# Mutating an antibody against an eL8-family protein

The surface this antibody covers is mostly helical, with exposed hydrophobic side chains lying beside positively charged ones. It belongs to a ribosomal protein eL8/eL30/eS12/Gadd45 domain-containing protein from Eubacteriales.

Target sequence: MSNVLSLLGFARKAGQLVPGETLCEQGIKRKKISLLIIATDLNESTKSKIITLCESEGVAYRVISDKTTLSNAIGKDNYGLFGVTNKKFSRALIEKIDAL

The binder is an antibody Fv, made of the variable domains of a heavy chain (HC) and a light chain (LC).

Starting design: VH: QVQLVQSGAEVKKPGSSVKVSCKASGGSSSIYTINWVRQAPGQGLEWMGGILLIFDLLNYAQKFQGRVTITADKSTSTAYMELSSLRSEDTAVYYCAREAFNVETANFYLDVWGQGTTVTVSS VL: QSVLTQPPSASGTPGQRVTISCSGSSSDIEDSYINWYQQLPGTAPKLLIYDNKKRPSGVPDRFSGSKSGTSASLAISGLQSEDEADYYCAAEDDSRNSDVFGGGIKLTVL

Co-folded model of the target and the binder:
């Protein structure tokens, strides 16, 4: 998990991460997001809506860790959705997540 | 312990370019971000840019955009910094440093430094 | 553009406590974590303090960091002659895409 969180921090510093529901929905619809990270404690109706959107747009998603842990790794508070925009980085991050 | 070993001193003419290497050795296999920081004689530290070696993710200081190129060779754990169109003001010691990250604070810091490479630009 | 401001010099005598300051905007200091680097004469910089107040292994506890408002401080207690060095504060700039250093402060031990 620590390697995954560190990668999210580096993605933010490199300008490759968008946090929050509004920006993530826009990024999914416009095919700008290659991987959506979803917090485990995101509201269930919001989680269902965003997963349906990812599936309809062909965007990969992973449900990992709580909002506090994910938000802290990028220097923010109270975000439940995190869009990774770089394709190569997203594939590497999926590999790390799936090895957990 | 991770160690960073840089290439040797260079003397260059104005208008040329210089390429400084930084080889990481020791420690466990991990994600490295290598940063470049320079220091002109009698002056302070100036951040130039950095690279996340595994993924070639680059971040450049705006001042050096267009003149600096940072690259990496993952097979040798070596980062490179090339500065083009050299001027006498580019005379400095060039340091590489490993960037560490604390996930609890989202803070970056430079925890390991190379020995420095002196680049002298003179006519 | 982010600016971290340090006085150019400070001095103290062996055994004293000295405080080295670093100031900036709210986004540069108050909302950021501050790192401190020591540069002994003729050597590379060395990480002294990170995350405002944490010491890496091998840094003596007579070095301490703190932050209040738009000011960060490095305190050195029990000042020793080998503490004569340049000291830099550093933070991620307000865009959070690059790093910025203070101008550095030359500490002289008299």
């Amino acid at each position: 998990m620590s390697n995954v969180l560190s990668l999210l921090g580096f993605a933010r510093k490199a300008g490759q991460l968008v946090p929050g529901e509004t920006l993530c929905e826009q990024g999914i619809k416009r095919k700008k997001i290659s991987l959506l990270i979803i917090a485990t404690d995101l509201n269930e109706s919001t989680k269902s809506k965003i997963i349906t959107l990812c599936e309809s747009e062909g965007v990969a998603y992973r449900v990992i860790s709580d909002k506090t842990t994910l938000s802290n790794a990028i220097g923010k508070d109270n975000y439940g959705l995190f869009g990774v925009t770089n394709k190569k980085f997203s594939r590497a991050l999926i590999e790390k997540i799936d090895a957990l | 312990q991770v160690q960073l070993v840089q290439s040797g001193a260079e003397v260059k003419k104005p208008g040329s370019s210089v390429k400084v290497s930084c080889k990481a050795s020791g420690g466990s296999s991990s994600i490295y971000t290598i940063n470049w920081v320079r220091q002109a004689p009698g002056q302070g530290l100036e951040w130039m840019g950095g690279i996340l070696l595994i993924f070639d993710l680059l971040n450049y200081a705006q001042k050096f955009q267009g003149r600096v190129t940072i690259t990496a060779d993952k097979s040798t754990s070596t980062a490179y910094m090339e500065l083009s169109s050299l001027r006498s003001e580019d005379t400095a010691v060039y340091y590489c440093a490993r960037e560490a990250f604390n996930v609890e604070t989202a803070n970056f810091y430079l925890d390991v430094w190379g020995q420095g490479t002196t680049v002298t630009v003179s006519s | 553009q982010s600016v971290l401001t340090q006085p150019p010099s400070a001095s103290g005598t062996p055994g004293q406590r000295v405080t080295i300051s670093c100031s900036g905007s709210s986004s540069d200091i108050e909302d950021s974590y501050i790192n401190w680097y020591q540069q002994l004469p003729g050597t590379a910089p060395k990480l002294l303090i990170y995350d405002n107040k944490k010491r890496p292994s091998g840094v003596p506890d007579r070095f301490s960091g703190s932050k209040s408002g738009t000011s960060a401080s490095l305190a050195i207690s029990g000042l020793q002659s080998e503490d004569e060095a340049d000291y830099y504060c550093a933070a991620e700039d307000d865009s959070r895409n690059s790093d910025v250093f203070g101008g550095g402060i030359k500490l002289t031990v008299l």

Numbering runs sequentially along each chain and follows no antibody convention. Binder residues carry an HC or LC label, and unlabelled residues are the target's. Every structure here is computed, and every effect on binding is judged from a predicted interface rather than measured.

At the start, HC L52, HC F55 and HC L57 cover a hydrophobic patch formed by the target's L7, F10, F89 and A92. The CDR-H3 loop lies along the helix from L5 to K13 and reaches I74. HC E99 and LC D99 form salt bridges with K13, as LC E92 does with R12. Each step mutates the best design so far, called the parent.

## Step 1: L to F at HC position 57, F to I at HC position 108

Q: What consequence do these mutations have for binding?

A: Predicted binding becomes much weaker, so the parent stays. In the parent, HC L57 rests on F89, and HC F108 on F10 and K13. The variant cannot be placed reliably on the target, so its contacts cannot tell us which mutation does the harm.

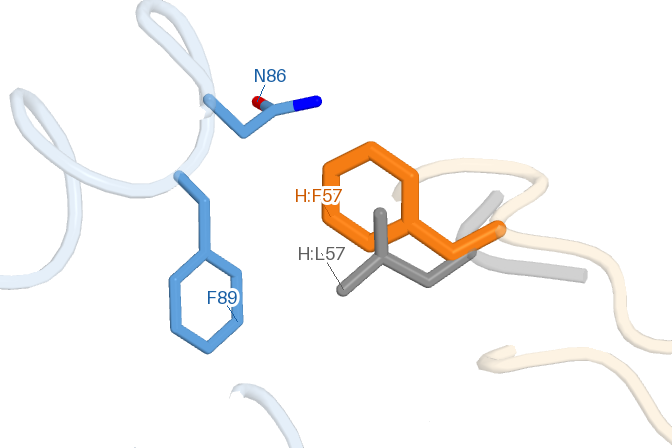
L (gray) to F (orange) at HC position 57, with the variant laid onto the parent's pose beside target N86 and F89 (blue). These views use one predicted model apiece and draw its polar contacts as dashes; the text goes by what most predictions agree on, which may be fewer bonds.

## Step 2: L to F at HC position 52, A to V at HC position 106

Q: What is your verdict: tighter, looser or the same?

A: Far looser, by prediction. The parent's HC L52 touches F10 and F89, and HC A106 touches I74. Both replacements add bulk, so crowding is plausible, but there is no trustworthy pose in which to check.

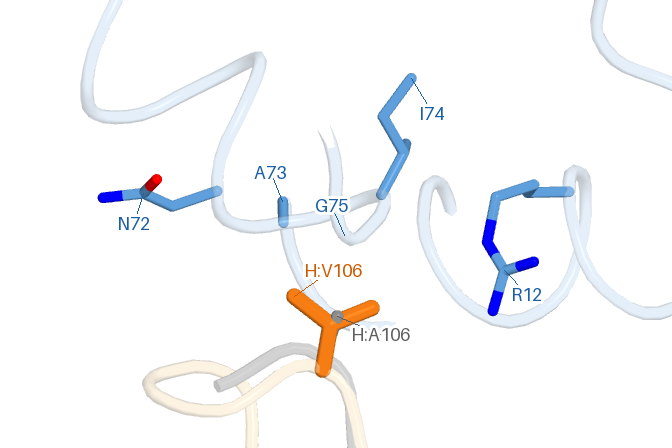
A to V at HC position 106, with target R12 and N72 to G75.

## Step 3: L to I at HC position 57, N to R at LC position 97

Q: Is this variant worse at binding than the parent?

A: No, it is predicted to be better, and it becomes the parent. HC I57 keeps the contact with F89 and adds A14, perhaps because isoleucine branches closer to the backbone. LC R97, like the asparagine before it, only grazes the target. Elsewhere, HC F108 gains G9 and LC E92 gains a salt bridge with K13. We cannot divide the credit between the mutations.

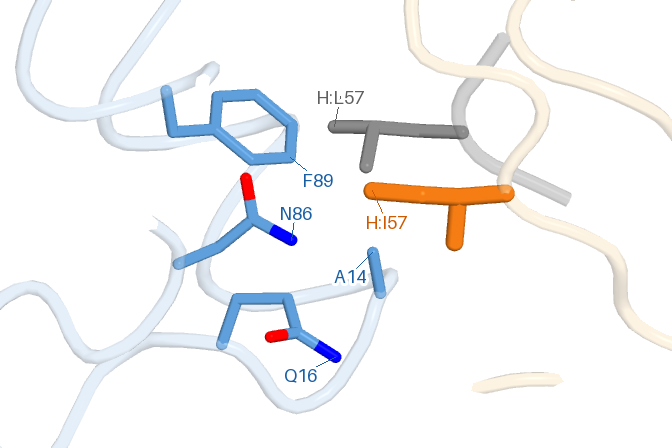
L to I at HC position 57, with target A14, Q16, N86 and F89.

## Step 4: A to F at HC position 106, R to W at LC position 96

Q: True or false: with these mutations, the antibody no longer binds as well as the parent?

A: True, it is expected to bind far less well. HC F106 spreads beyond I74 to G9, R12, A73 and G75, while LC W96 trades a backbone hydrogen bond to R12 for contact with K13. Meanwhile HC I57 loses F89, HC V103 loses S6, and LC E92 loses its salt bridge with R12. The large rings may make room for themselves at their neighbours' expense.

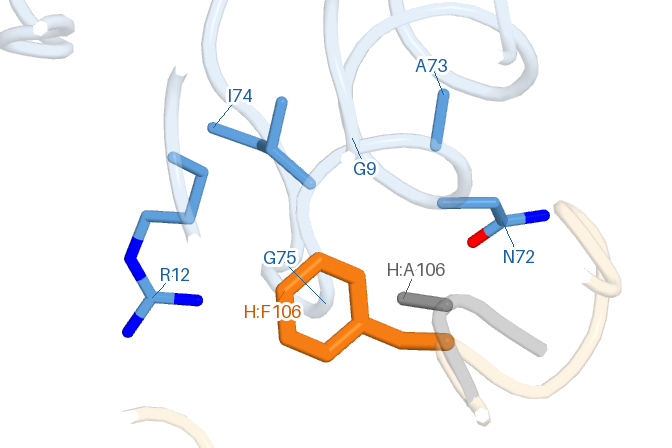
A to F at HC position 106, with target G9, R12 and N72 to G75.

## Step 5: T to W at HC position 33, E to A at LC position 92

Q: What does this pair do to binding?

A: Computed binding weakens. HC W33 extends its position's reach from F10 to K13 and A14, but LC A92 cannot form glutamate's salt bridges with R12 and K13. The lost charge may outweigh the extra packing, though the tryptophan could also be a burden.

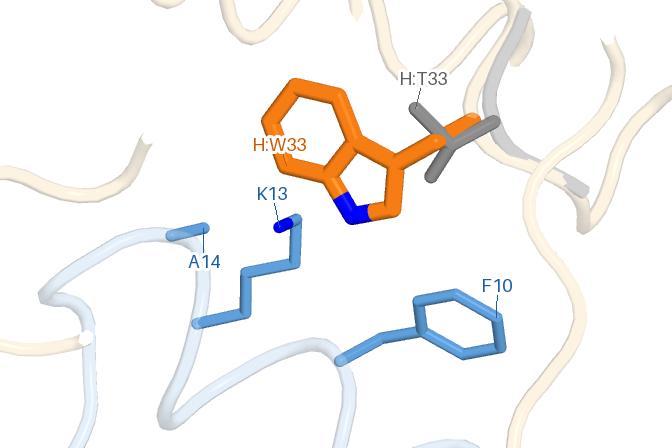
T to W at HC position 33, with target F10, K13 and A14.

## Step 6: I to R at HC position 31, E to R at LC position 92

Q: Tighter, looser or the same?

A: Much looser in the prediction. HC I31 only brushes L7, whereas HC R31 sits near the positive K96. LC R92 replaces the salt bridges to R12 and K13 with a positive charge beside K13. Repulsion is a likely explanation, even though LC D94 picks up a salt bridge with R12.

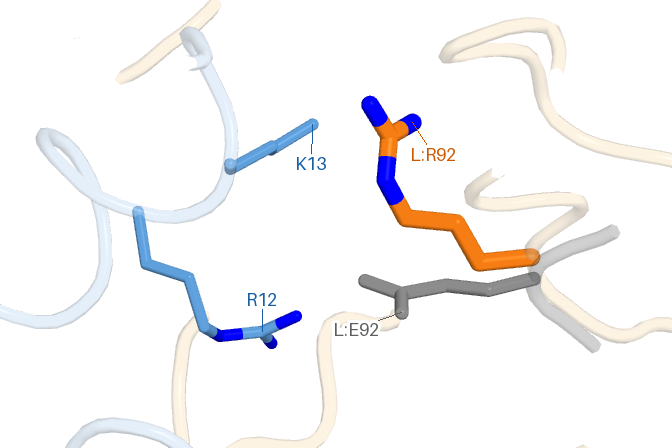
E to R at LC position 92, with target R12 and K13.

## Step 7: F to L at HC position 108

Q: Does this variant bind worse than the parent?

A: Yes, it is predicted to be far worse. Leucine still touches F10 and K13 but no longer reaches G9. Glycine leaves an open spot on a helix, which a flat ring probably covers better. This loss may also account for some of step 1.

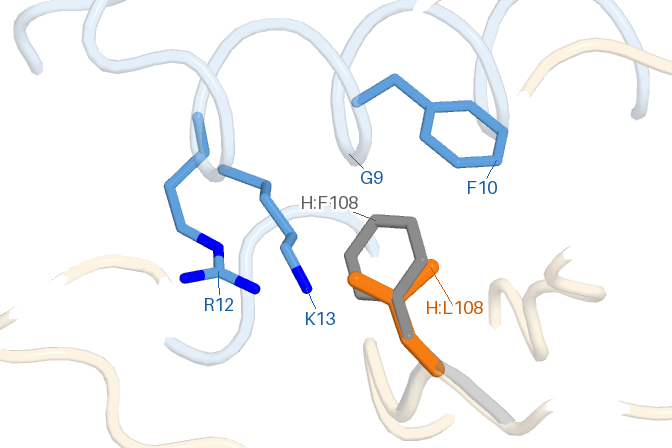
F to L at HC position 108, with target G9, F10, R12 and K13.

## Step 8: A to G at HC position 106, D to E at LC position 94

Q: True or false: this pair leaves binding weaker than the parent's?

A: False. Modelled binding is far stronger, and both mutations carry forward. HC G106 gives up packing against I74, and its backbone hydrogen bonds to R12 and to the backbone of N72, suggesting a closer approach. LC E94, longer than the aspartate that had no steady contact, forms a salt bridge with K76. Either or both could drive the gain.

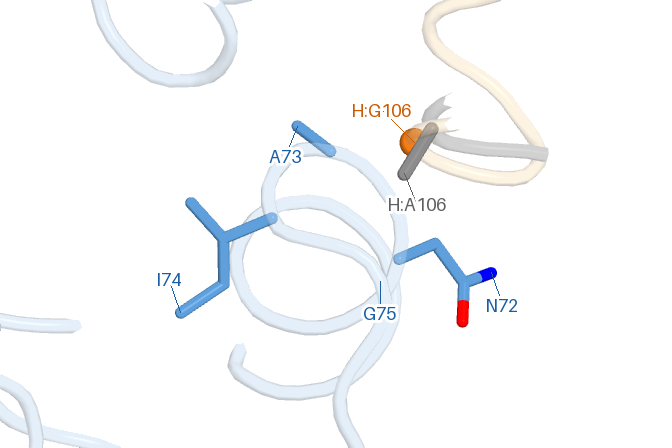
A to G at HC position 106, with target N72, A73, I74 and G75.

## Step 9: F to Y at HC position 101

Q: How does the added hydroxyl affect binding?

A: Binding is predicted to weaken. HC F101 lies against S6, G9 and A73; tyrosine lies against S6, G9 and F10 and hydrogen bonds to the backbone of A73. That bond may not repay the cost of fitting the hydroxyl in and stripping away its water.

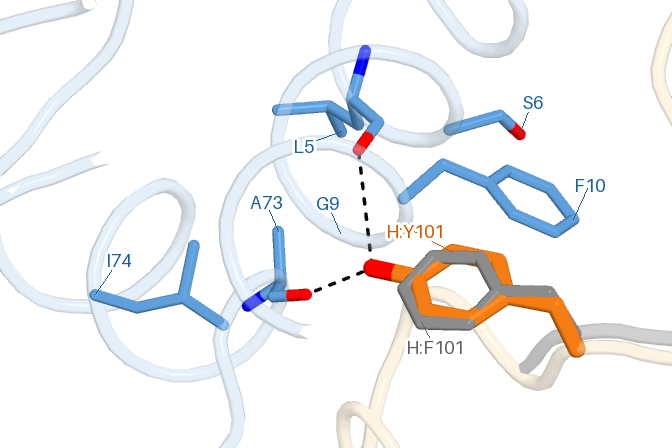
F to Y at HC position 101, with target S6, G9, F10 and A73.

## Step 10: V to L at HC position 103, E to D at LC position 92

Q: Your verdict on these: tighter, looser or unchanged?

A: Looser, as computed. HC L103 keeps L5 and adds S2 but lacks valine's backbone hydrogen bond with A73. LC D92 forms salt bridges with R12 and K13. The lost backbone bond is the more visible suspect, although neither mutation is tested alone.

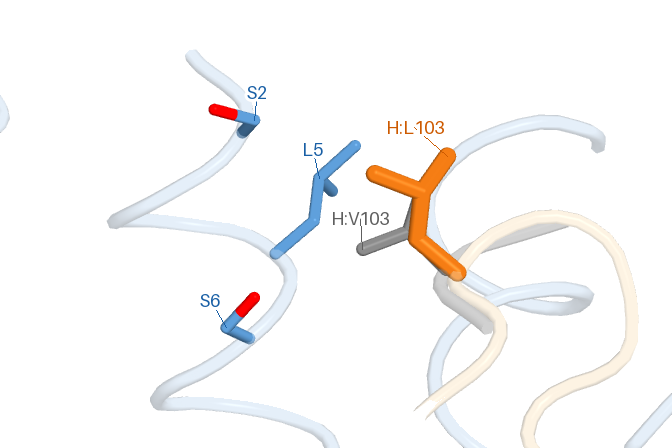
V to L at HC position 103, with target S2, L5 and S6.

## Step 11: F to Y at HC position 55, F to L at HC position 108

Q: Is this a poorer binder than the parent?

A: Yes, far poorer by prediction. HC Y55 keeps A92 but exchanges K88 and F89 for L7. HC L108 again loses G9, and step 7 suggests that this mutation could be enough to explain the drop.

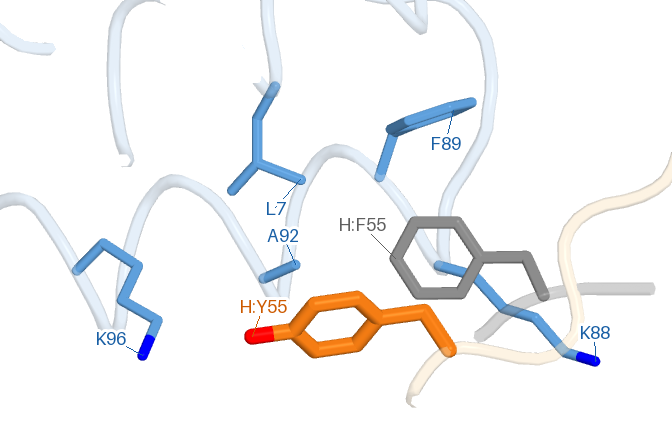
F to Y at HC position 55, with target L7, K88, F89 and A92.

## Step 12: L to I at HC position 52

Q: True or false: with isoleucine here, binding falls below the parent's?

A: False. It is expected to bind about as well, and the parent stays. HC I52 touches A14 in place of F10 and F89, while HC T33 moves against F10, which may compensate.

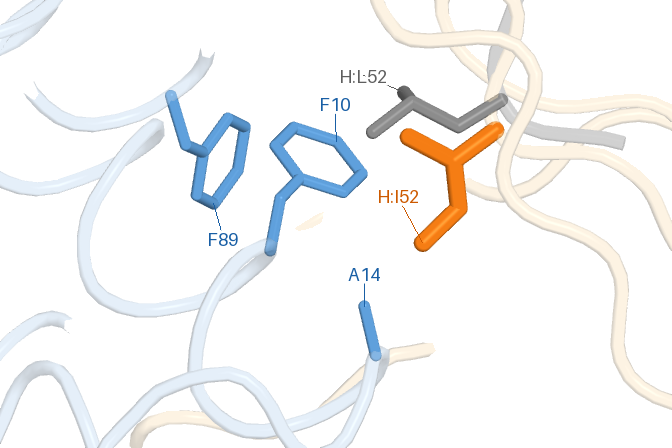
L to I at HC position 52, with target F10, A14 and F89.

## Step 13: F to Y at HC position 55

Q: What consequence does this mutation have on its own?

A: Essentially none for predicted binding, and it is not kept. Tyrosine holds on to A92 and lets go of K88 and F89 at no evident cost. That points to HC L108 as the main problem in step 11.

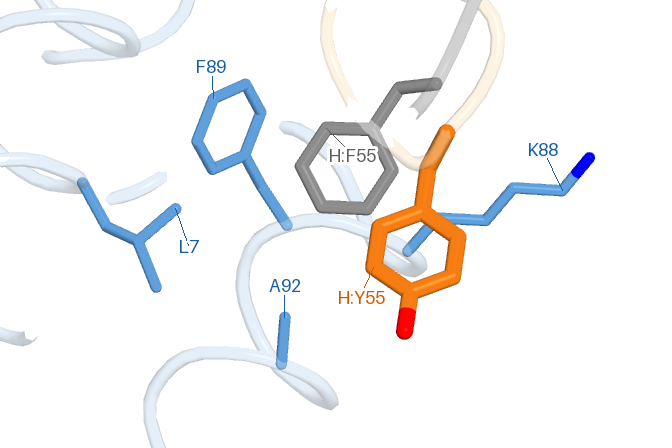
F to Y at HC position 55, with target L7, K88, F89 and A92.

## Step 14: F to D at HC position 55, F to W at HC position 101

Q: Is binding tighter, looser or the same?

A: Far looser in the model. HC D55 abandons the packing on K88, F89 and A92 and only skims K88. HC W101 adds L5 and a hydrogen bond to the backbone of A73, while HC V103 loses its own bond there. A charge facing a hydrophobic patch and an oversized ring are both plausible causes.

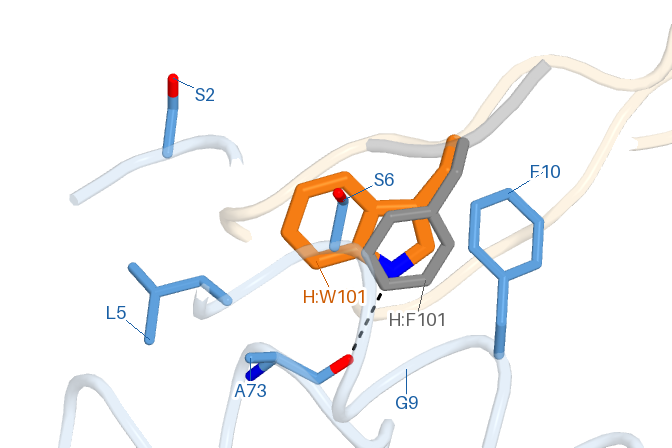
F to W at HC position 101, with target L5, S6, G9 and A73.

## Step 15: F to L at HC position 101

Q: Is the leucine variant worse at binding than the parent?

A: No, its computed binding is better, and it becomes the parent. HC L101 keeps S6 and G9 and exchanges A73 for F10. Tyrosine also reaches F10 yet fares worse, so that contact alone is no explanation. A smaller, wholly nonpolar side chain may simply fit more easily.

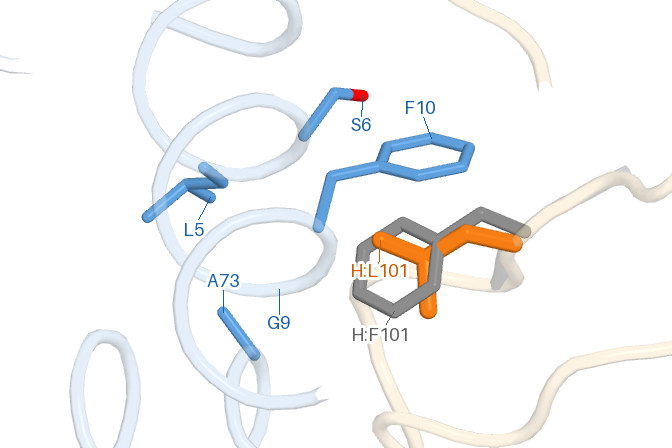
F to L at HC position 101, with target S6, G9, F10 and A73.

## Step 16: Y to L at HC position 32, G to S at HC position 106

Q: True or false: this variant no longer matches the parent's binding?

A: True, it is predicted to bind less well. HC L32 loses tyrosine's faint touch on F10. HC S106 keeps the backbone bond with N72, adds hydrogen bonds to R12 and A73, and touches I74. These contacts do not explain the decline, though the loop may prefer a shape that glycine adopts more easily.

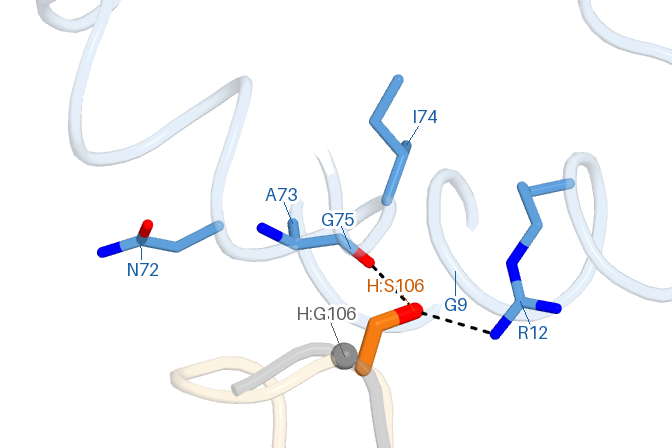
G to S at HC position 106, with target R12, N72, A73 and I74.

## Step 17: V to M at HC position 103, G to I at HC position 106

Q: What happens to binding with this pair?

A: It is expected to become much weaker. In the parent, HC V103 and HC G106 bond backbone to backbone with A73 and N72, respectively. Larger side chains might prevent so close an approach, but the variant's placement is too uncertain to tell.

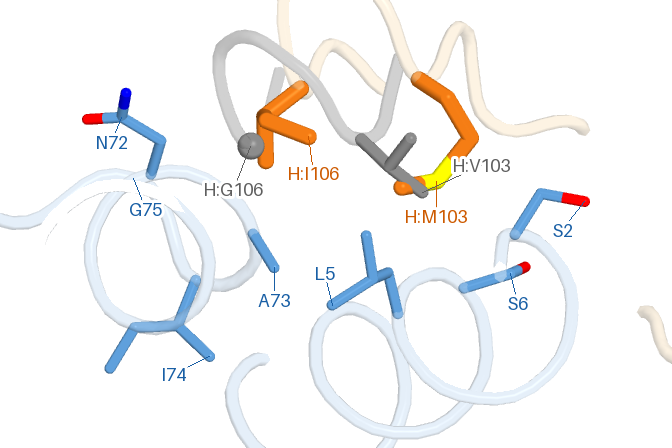
V to M at HC position 103 and G to I at HC position 106, with target S2, L5, S6 and N72 to G75.

## Step 18: R to E at LC position 97

Q: Your verdict on this charge reversal: tighter, looser or the same?

A: About the same by prediction, so the parent stays. Either side chain only brushes the target around K13 and G15. Elsewhere, LC E92 gains a salt bridge with K13 while LC E94 loses its bridge with K76, and such shifts may cancel.

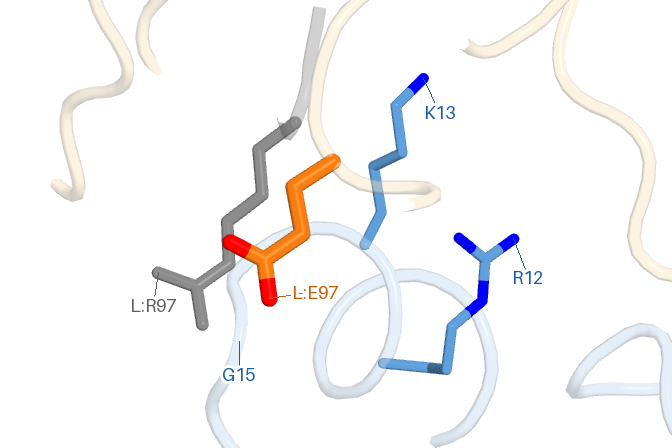
R to E at LC position 97, with target R12, K13 and G15.

## The resulting design

The best design comes from step 15 and is predicted to bind far better than the start, with a confidently modelled interface. It carries HC I57 and LC R97 from step 3, HC G106 and LC E94 from step 8, and HC L101.

Final design: VH: QVQLVQSGAEVKKPGSSVKVSCKASGGSSSIYTINWVRQAPGQGLEWMGGILLIFDILNYAQKFQGRVTITADKSTSTAYMELSSLRSEDTAVYYCAREALNVETGNFYLDVWGQGTTVTVSS VL: QSVLTQPPSASGTPGQRVTISCSGSSSDIEDSYINWYQQLPGTAPKLLIYDNKKRPSGVPDRFSGSKSGTSASLAISGLQSEDEADYYCAAEDESRRSDVFGGGIKLTVL

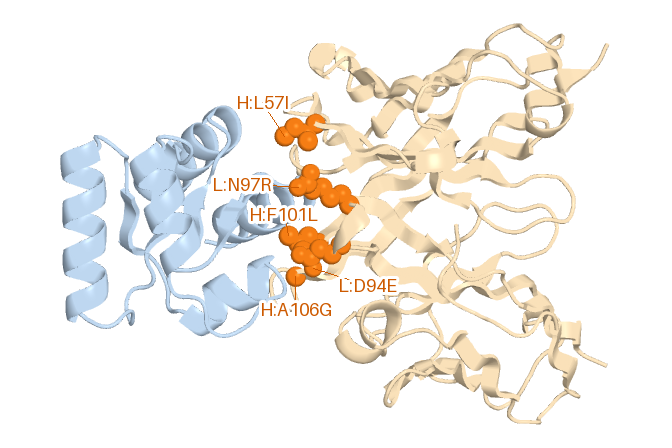
The final complex, with the target pale blue, the binder pale orange and the side chains that differ from the start as orange spheres.

## What this target wants from a binder

The predictions favor hydrophobic cover over L7, F10, F89 and A92, supplied by HC I31, HC L52, HC F55 and HC I57. There is some latitude here, since HC I52 and HC Y55 are each tolerated.

They are more particular about CDR-H3. They favor phenylalanine at HC position 108, over G9, F10 and K13, but leucine at HC position 101, against the same helix. HC V103 and HC G106 pair their backbones with A73 and N72, and every variant that enlarges either position fares worse, though always alongside another mutation.

Around R12, K13 and K76, they favor acidic partners: HC E99, LC E92, LC E94 and LC D99. LC position 97, at the fringe, accepts either charge.

The clearest things to avoid are leucine at HC position 108 and tyrosine at HC position 101. Paired mutations also argue against bulk at HC position 106, aspartate at HC position 55 and loss of the acid at LC position 92. Added contacts alone do not ensure better predicted binding, which seems to depend on matching each side chain to the room and charge available.